The starting design is a 94-residue helical minibinder modelled against a bacterial L-dopachrome isomerase. All structures and outcomes here come from prediction, and none from experiment.

Target: MPLISLKTSVEIPENKREALLSELSKIVAESTGKPEQYVMAIIETADFMMGGHPSMAAFADVRGIGGINRETNAKISEKLCALLESRLSISPQRVYINFTDIPASNWGCNGSTFG

Starting design: GLSAADKEAAPQLIKELAQMSPEEVKAVVKGEGSEENERRLALLKKLMREEWDNSEEFREFLAEKIREAGGKKLVLEDYLEIFVEYLRAKVRSQ

Predicted complex (target, then binder):
């Protein structure tokens, strides 16, 4: 079950949010090889400070049951940075991403866990 | 980094922006009303990204404008309008 949760300082107009969410979901599905039906994507606007300055920036938290490894993480990082630069004009230098591999027993769903 | 073509085109764009009304600037930052505004917007985005990465002066200018906004969430067009204000101020101070 992959998750991508994106926070950014740039507000997304309501009429563009679904398209951006869809692109995030596809990046994760394509990079991990997992069916898109299992991907959750979240966007939030937040205040950022980097290096002591309010900043145009983004932070993404990417989690999955498997599919988190050096090769996949690099693909996601490359594609996410390109997307945010294209859509939001955020420099890749101000995009940070955490990747977390989650044991199946640590992911709850439908009142139970996957593991 | 800016391409050679972008560097060559930047001075003219800055001159044009300095002479525009607020409504003309809004059309540029939205890329509306002409193919020329689409080209202007594409270059303006590149210039803002380059200045943000390389100019402490711009980072401080932007920080001040964000504080003045008092917690209002800013869309990309708002950031671009702030950048235009910065460019106009730079022209005037020179």
């Amino acid at each position: 079950m992959p998750l991508i949760s994106l926070k950014t300082s740039v507000e997304i107009p309501e009429n563009k949010r679904e398209a951006l969410l869809s692109e995030l979901s596809k990046i994760v599905a394509e990079s991990t090889g997992k069916p898109e039906q299992y991907v959750m994507a979240i966007i939030e606007t937040a205040d950022f400070m980097m290096g002591g300055h309010p900043s145009m920036a983004a932070f993404a938290d990417v989690r999955g049951i498997g599919g988190i490894n050096r090769e996949t993480n690099a693909k996601i990082s490359e594609k996410l940075c390109a997307l945010l630069e294209s859509r939001l004009s955020i420099s890749p230098q101000r995009v940070y991403i955490n990747f977390t591999d989650i044991p199946a027993s640590n992911w709850g769903c439908n009142g139970s866990t996957f593991g | 980094g800016l391409s050679a073509a972008d560097k060559e085109a930047a001075p003219q764009l800055i001159k044009e922006l300095a002479q525009m009304s607020p409504e003309e600037v809004k059309a540029v930052v939205k890329g509306e009303g002409s193919e020329e505004n689409e080209r202007r917007l594409a270059l303006l985005k590149k210039l803002m990204r380059e200045e943000w990465d390389n100019s402490e002066e711009f980072r401080e200018f932007l920080a001040e404008k964000i504080r003045e906004a008092g917690g209002k969430k800013l869309v990309l067009e708002d950031y671009l309008e702030i950048f235009v204000e910065y460019l106009r101020a730079k022209v005037r101070s020179q």

The binder meets the target through helices 3, 4 and 5 and the loop before helix 5. Helix 3 faces the target's Met56, Glu85, Ser91 and Arg94, among others, while helix 4 lies along its His53 and Pro54. The loop runs past the target's Glu11, and helix 5 reaches its Ser9, Val10, Met56 and Leu88. Each step makes substitutions in the incumbent, the best design so far, and is judged against it.

What does L76E do in the binder's helix 5?

Prediction: The binder is predicted to bind worse. Leu76 rests against the target's Leu88. Glutamate keeps that contact and adds a hydrogen bond to the target's Ser89, and the binder's Trp52 picks up the target's Met56. The cost of placing a charge against a nonpolar side chain probably outweighs these gains.

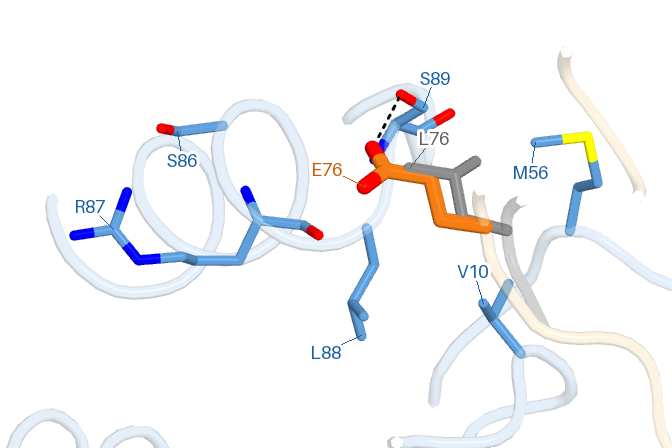
L76E near the target's Leu88 and Ser89, with the old side chain gray, the new one orange and target residues blue. The close-ups each come from a single predicted structure, whose polar contacts are dashed; the text counts only contacts that most of the models share.

How does I66M+Y79Q fare, in helices 4 and 5?

Prediction: The predicted effect is strongly negative, and the model finds no reliable placement for the binder. Ile66 had covered the target's Pro54. Tyr79 had lain against the target's Val10 and Met56 while hydrogen bonding to the backbone of its Ser9. This step cannot tell which loss matters more.

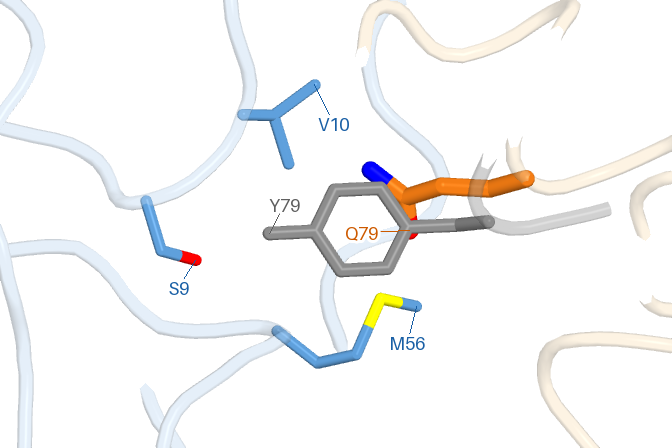
Y79Q beside the target's Ser9, Val10 and Met56.

What about V75I, in the loop?

Prediction: Predicted affinity is essentially unchanged, so the starting design remains the incumbent. Isoleucine touches the target's Glu11 and Pro13 just as valine does. Both are branched and nonpolar, and the extra carbon seems to find nothing new.

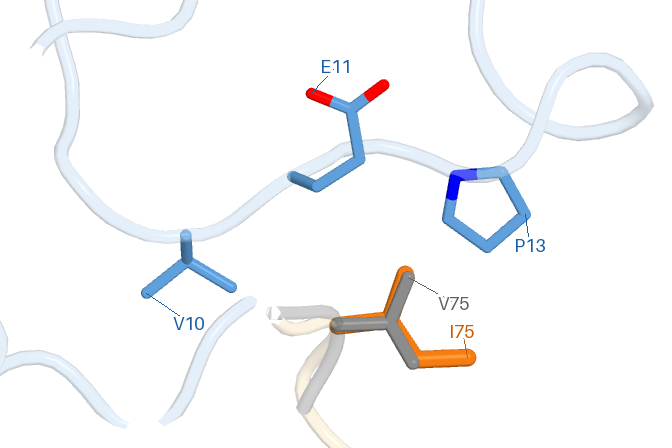
V75I with the target's Val10, Glu11 and Pro13.

What happens with R49E+D53Y in helix 3?

Prediction: Predicted affinity is lower. Arg49 forms a salt bridge with the target's Glu85, and Asp53 forms one with its Arg94. In the variant, Glu49 takes over Arg94 and hydrogen bonds to the target's Ser91, while Tyr53 hydrogen bonds to its Gln93 and Arg94. The new network apparently fails to make up for the original charge pairs.

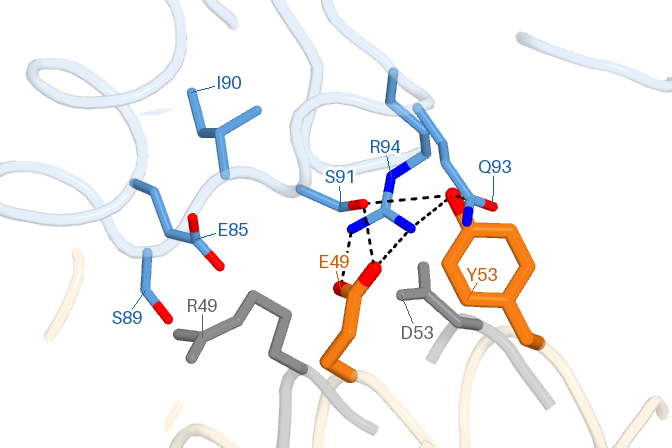
R49E+D53Y among the target's Glu85, Ser91, Gln93 and Arg94.

How does R49Y+E56D compare, in helices 3 and 4?

Prediction: It is predicted to bind much worse, and its position on the target becomes uncertain. Tyrosine lacks the positive charge that paired Arg49 with the target's Glu85. Aspartate, being shorter, may miss the hydrogen bond from the binder's Glu56 to the target's His53. Either could contribute.

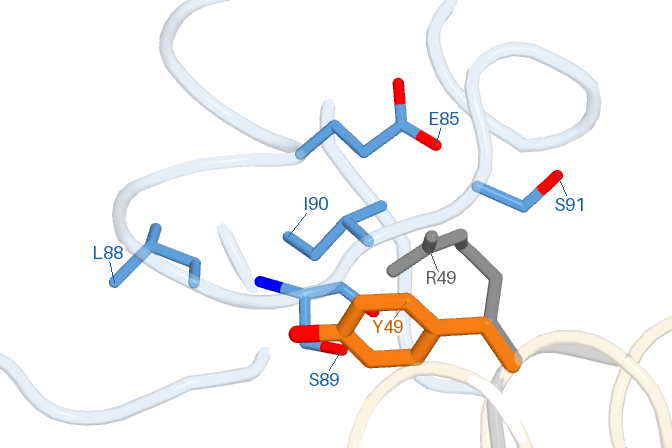
R49Y laid onto the earlier design's pose, near the target's Glu85, Ser89 and Ser91.

What follows from K73E+V75E in the loop?

Prediction: The predicted effect is sharply negative, with no dependable docking. Lys73 had touched the target's Glu11 and Thr45 and formed a salt bridge with its Asp47, while Val75 lay on its Glu11 and Pro13. The new glutamates would face an already acidic patch, so repulsion is a likely cause.

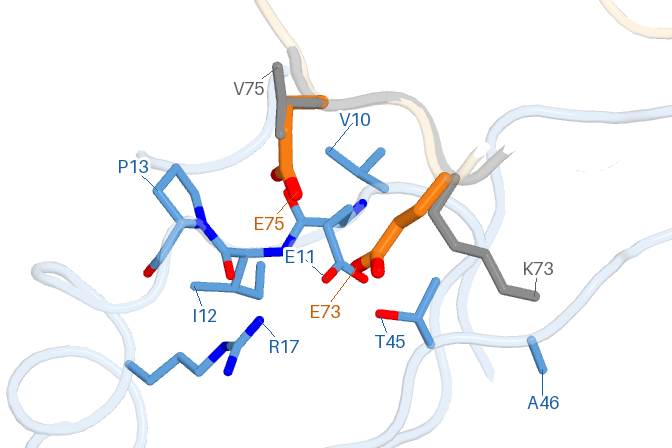
K73E+V75E laid onto the earlier design's pose, near the target's Glu11, Pro13 and Thr45.

What does Y79Q do on its own?

Prediction: Predicted affinity is far lower, and the binder again has no settled position. This substitution is therefore enough to account for the I66M+Y79Q result, leaving the effect of I66M unknown. Glutamine can hydrogen bond, but probably lacks both the reach to the target's Ser9 backbone and the broad ring that covers its Val10 and Met56.

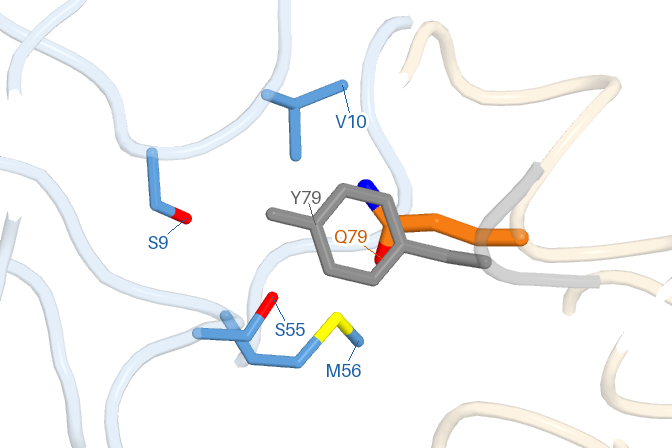
Y79Q with the target's Ser9, Val10, Ser55 and Met56.

And R49Y on its own?

Prediction: The binder is predicted to bind far worse and cannot be placed with confidence, even with its Glu56 intact. Arg49 loses its pairing with the target's Glu85, yet charge may not be the whole story, since the variant carrying Glu49 stayed docked. A bulky, rigid ring may also fit poorly beside the target's Ser91.

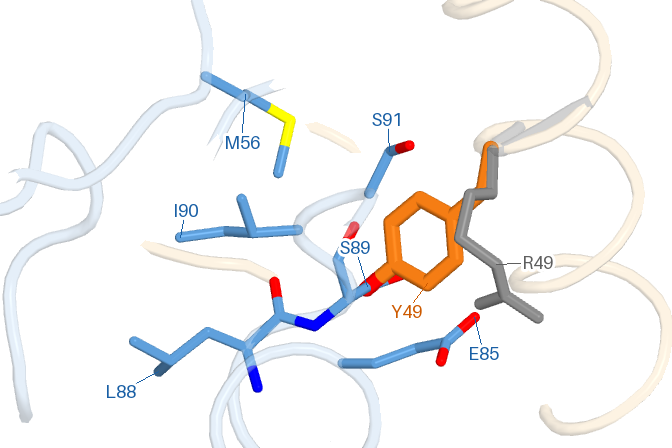
R49Y laid onto the earlier design's pose, beside the target's Glu85, Leu88, Ser89 and Ser91.

What comes of W52A in helix 3?

Prediction: The predicted effect is positive, and this variant becomes the incumbent. Trp52 leans on the target's Ser55 and Arg94, whereas alanine makes no lasting contact. Meanwhile the binder's Arg49 gains packing and a hydrogen bond with the target's Ser89. Removing a large ring from a polar surface may let the helix settle more favorably.

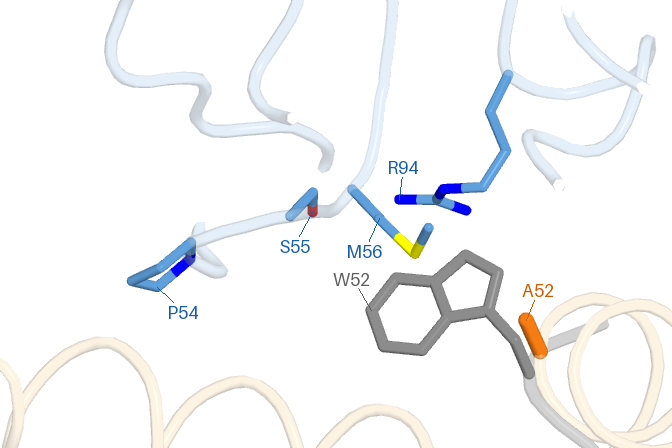
W52A near the target's Pro54, Ser55, Met56 and Arg94.

How does M48F+A63V fare, in helices 3 and 4?

Prediction: Predicted affinity falls steeply. Phe48 meets the target's Met56 as methionine did, and Val63 presses on its Pro54, which alanine only grazed. Elsewhere, the binder's Lys45 leaves the target's Ser89, and Tyr79 loses the target's Val10 and Ser9 backbone. The added bulk at one or both positions may lever the binder away from those contacts.

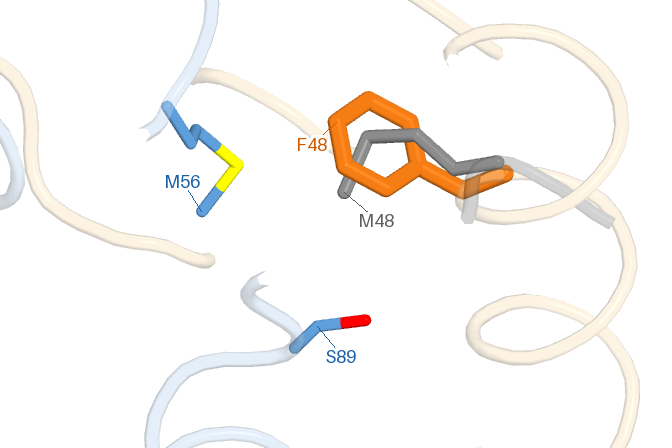
M48F beside the target's Met56 and Ser89.

What does K45Q+R59L do, in the same two helices?

Prediction: The design is predicted to bind better, and both substitutions join W52A in the incumbent. Gln45 stays against the target's Ser89, though without the backbone hydrogen bond seen with lysine. Leu59, like arginine, only brushes the target's Arg94, and the binder's Ala63 now packs against the target's His53. Removing positive charge near Arg94 may help, but neither substitution can be credited separately.

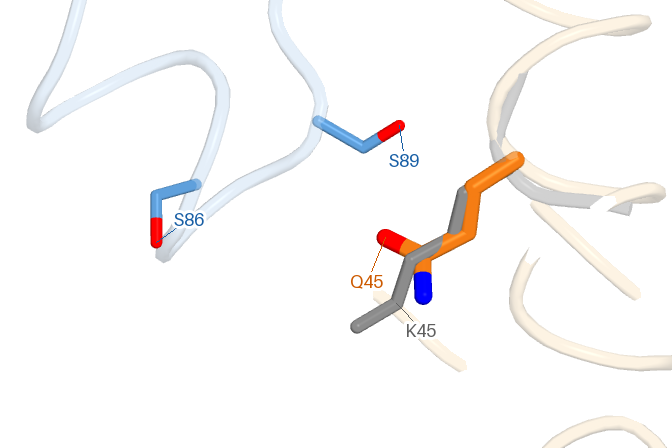
K45Q next to the target's Ser86 and Ser89.

What about V75T+A89E, in the loop and helix 5?

Prediction: The predicted effect is neutral, and the incumbent stays. Threonine resembles valine in shape and keeps its contact with the target's Glu11. The binder's position 89 makes no consistent contact as either alanine or glutamate, which fits the lack of change.

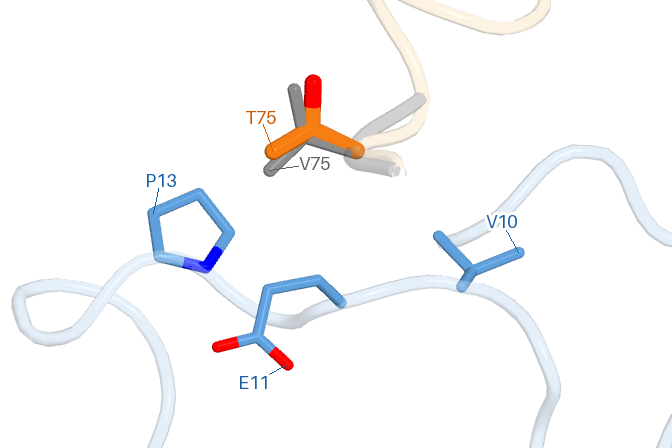
V75T with the target's Val10, Glu11 and Pro13.

What happens with M48H+D53E+Y79M, in helices 3 and 5?

Prediction: Predicted affinity is much lower, and no trustworthy complex emerges. Met48 had packed against the target's Met56, and Asp53 in this incumbent hydrogen bonds to its Ser91 and touches its Gln93. Methionine at 79 has neither the ring nor the hydroxyl that tyrosine brings to the target's Ser9, Val10 and Met56. Given Y79Q, that loss is a plausible cause, though it is not isolated here.

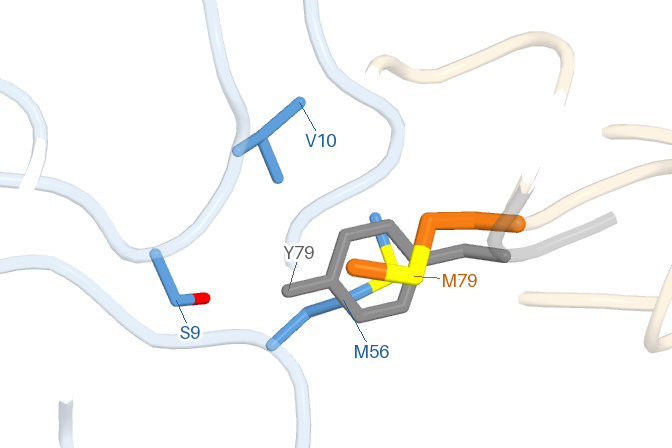
Y79M beside the target's Ser9, Val10 and Met56.

How does D53H+L76D compare, also in helices 3 and 5?

Prediction: It is predicted to bind far worse, with no clear binding position. Histidine may not reproduce the hydrogen bond from Asp53 to the target's Ser91. Aspartate at 76 puts a charge where leucine lay against the target's Leu88 and Ser89. That echoes L76E, although the two substitutions here cannot be separated.

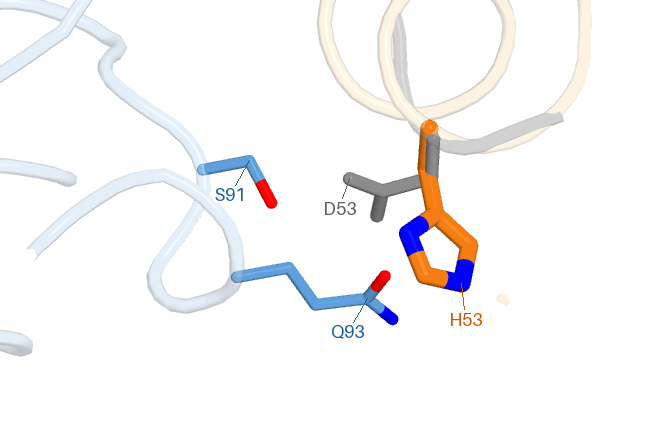
D53H laid onto the earlier design's pose, near the target's Ser91 and Gln93.

What follows from L59I+L74Q, in helix 4 and the loop?

Prediction: The predicted effect is strongly negative, and the docking becomes unreliable. Leu59 only skims the target's Arg94. Leu74 hydrogen bonds to the target's Glu11 backbone through its own backbone, which glutamine could in principle also do. The contacts alone do not explain this result.

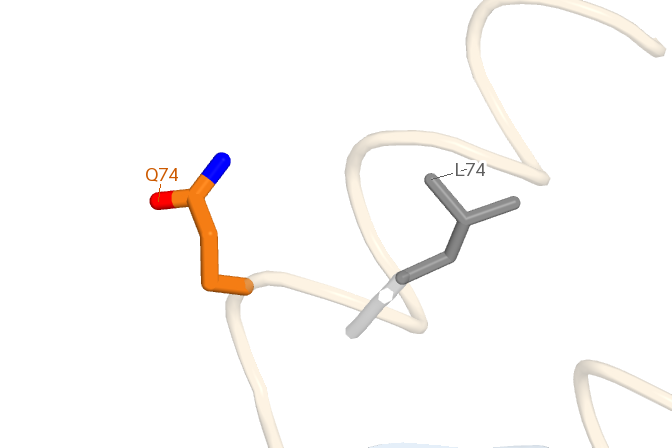
L74Q laid onto the earlier design's pose, with no target residue close enough to be drawn.

What does A63M+V75M do, in helix 4 and the loop?

Prediction: Predicted affinity drops a long way. Met63 keeps the target's His53 and Pro54, Met75 reaches its Pro13 as well as Glu11, and the binder's Glu56 and Leu59 gain packing on His53. However, the binder's Ile66 leaves the target's Ser55, Arg67 leaves its Pro54, and Tyr79 loses the side-chain hydrogen bond to its Ser9. As with M48F+A63V, larger side chains seem to shift the binder out of its seat.

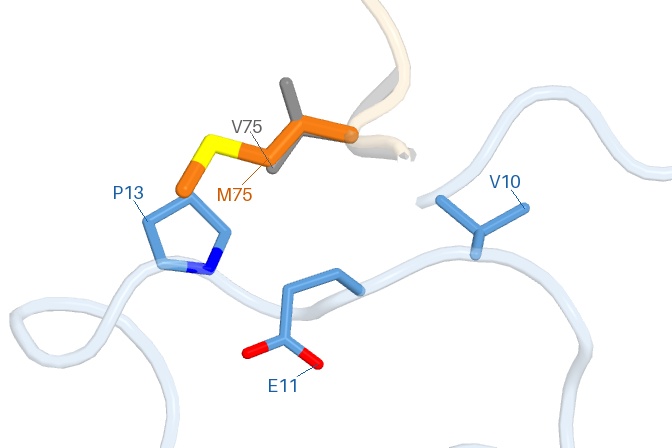
V75M with the target's Val10, Glu11 and Pro13.

What comes of L74N by itself?

Prediction: The binder is predicted to bind much worse, and the model cannot settle on a placement. Since Leu74 engages the target's Glu11 only backbone to backbone, its side chain probably acts indirectly. It may hold the binder's loop in shape through nonpolar packing that asparagine cannot supply, which would also fit the L74Q variant.

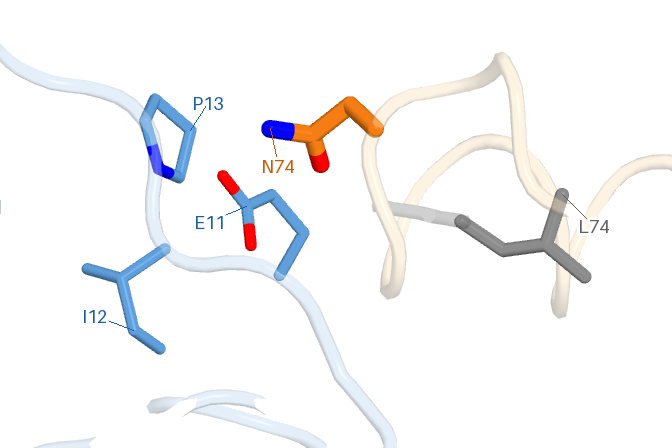
L74N laid onto the earlier design's pose, near the target's Glu11, Ile12 and Pro13.

How does K7R+E51N+L62Q fare, in helices 1, 3 and 4?

Prediction: Predicted affinity is higher, and all three substitutions enter the incumbent. Positions 7 and 51 have no stable target contact before or after. Leu62 grazes the target's Met56, and glutamine also lightly touches its Pro54 and Ser55. The binder's Glu56 regains a hydrogen bond to the target's His53, while Tyr79 loses the one to the Ser9 side chain. These small shifts neither clearly explain the gain nor single out a substitution.

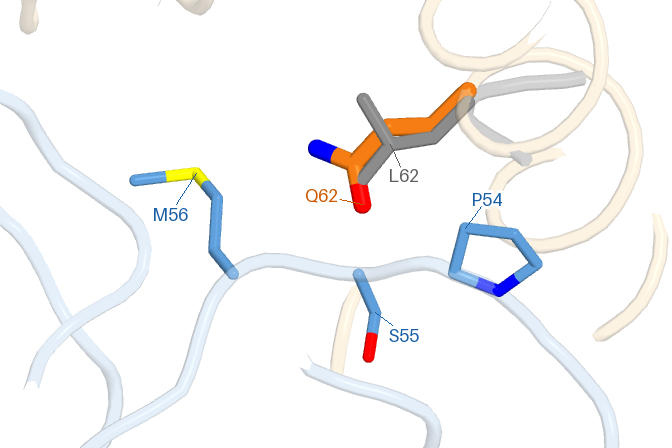
L62Q beside the target's Pro54, Ser55 and Met56.

The best design overall carries K7R+K45Q+E51N+W52A+R59L+L62Q. It is predicted to bind far better than the start, with a confidently modelled interface.

Final design: GLSAADREAAPQLIKELAQMSPEEVKAVVKGEGSEENERRLALLQKLMRENADNSEEFLEFQAEKIREAGGKKLVLEDYLEIFVEYLRAKVRSQ

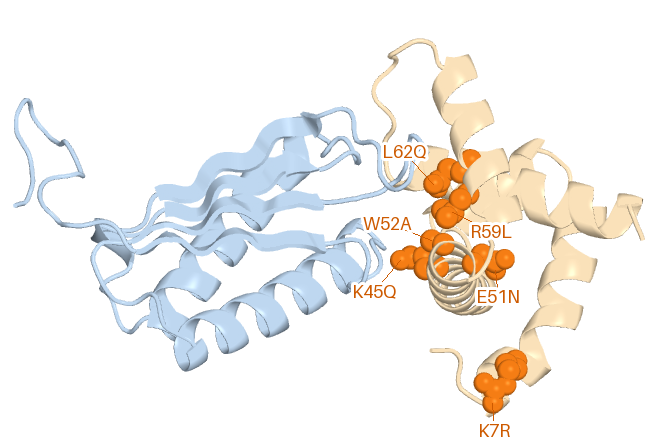
The whole final complex, with the target pale blue, the binder pale orange and the side chains that differ from the start as orange spheres.

What does this target want from a binder?

The predictions favor tyrosine at binder position 79, spanning the target's Val10 and Met56 and hydrogen bonding to its Ser9 backbone. They favor arginine at 49 for the target's Glu85 and Ser89, leucine at 76 against its Leu88, and leucine at 74, where the loop pairs with its Glu11 backbone. Single substitutions support each of these, and also favor alanine over tryptophan at 52. Binder position 75 appears to accept a compact branched residue, whether valine, isoleucine or threonine.

With less direct support, the predictions favor keeping the binder's Met48 on the target's Met56, Asp53 at its Ser91, and Glu56, Ala63 and Ile66 along its His53 to Ser55 stretch. The binder's Gln45, Leu59 and Gln62 round out this face, though each arrived with other substitutions. The predictions disfavor acidic side chains facing the target's Leu88 or Glu11, a polar residue at binder position 74 and tyrosine at 49. Extra bulk at binder position 63 is also suspect, although it is only tried in combination.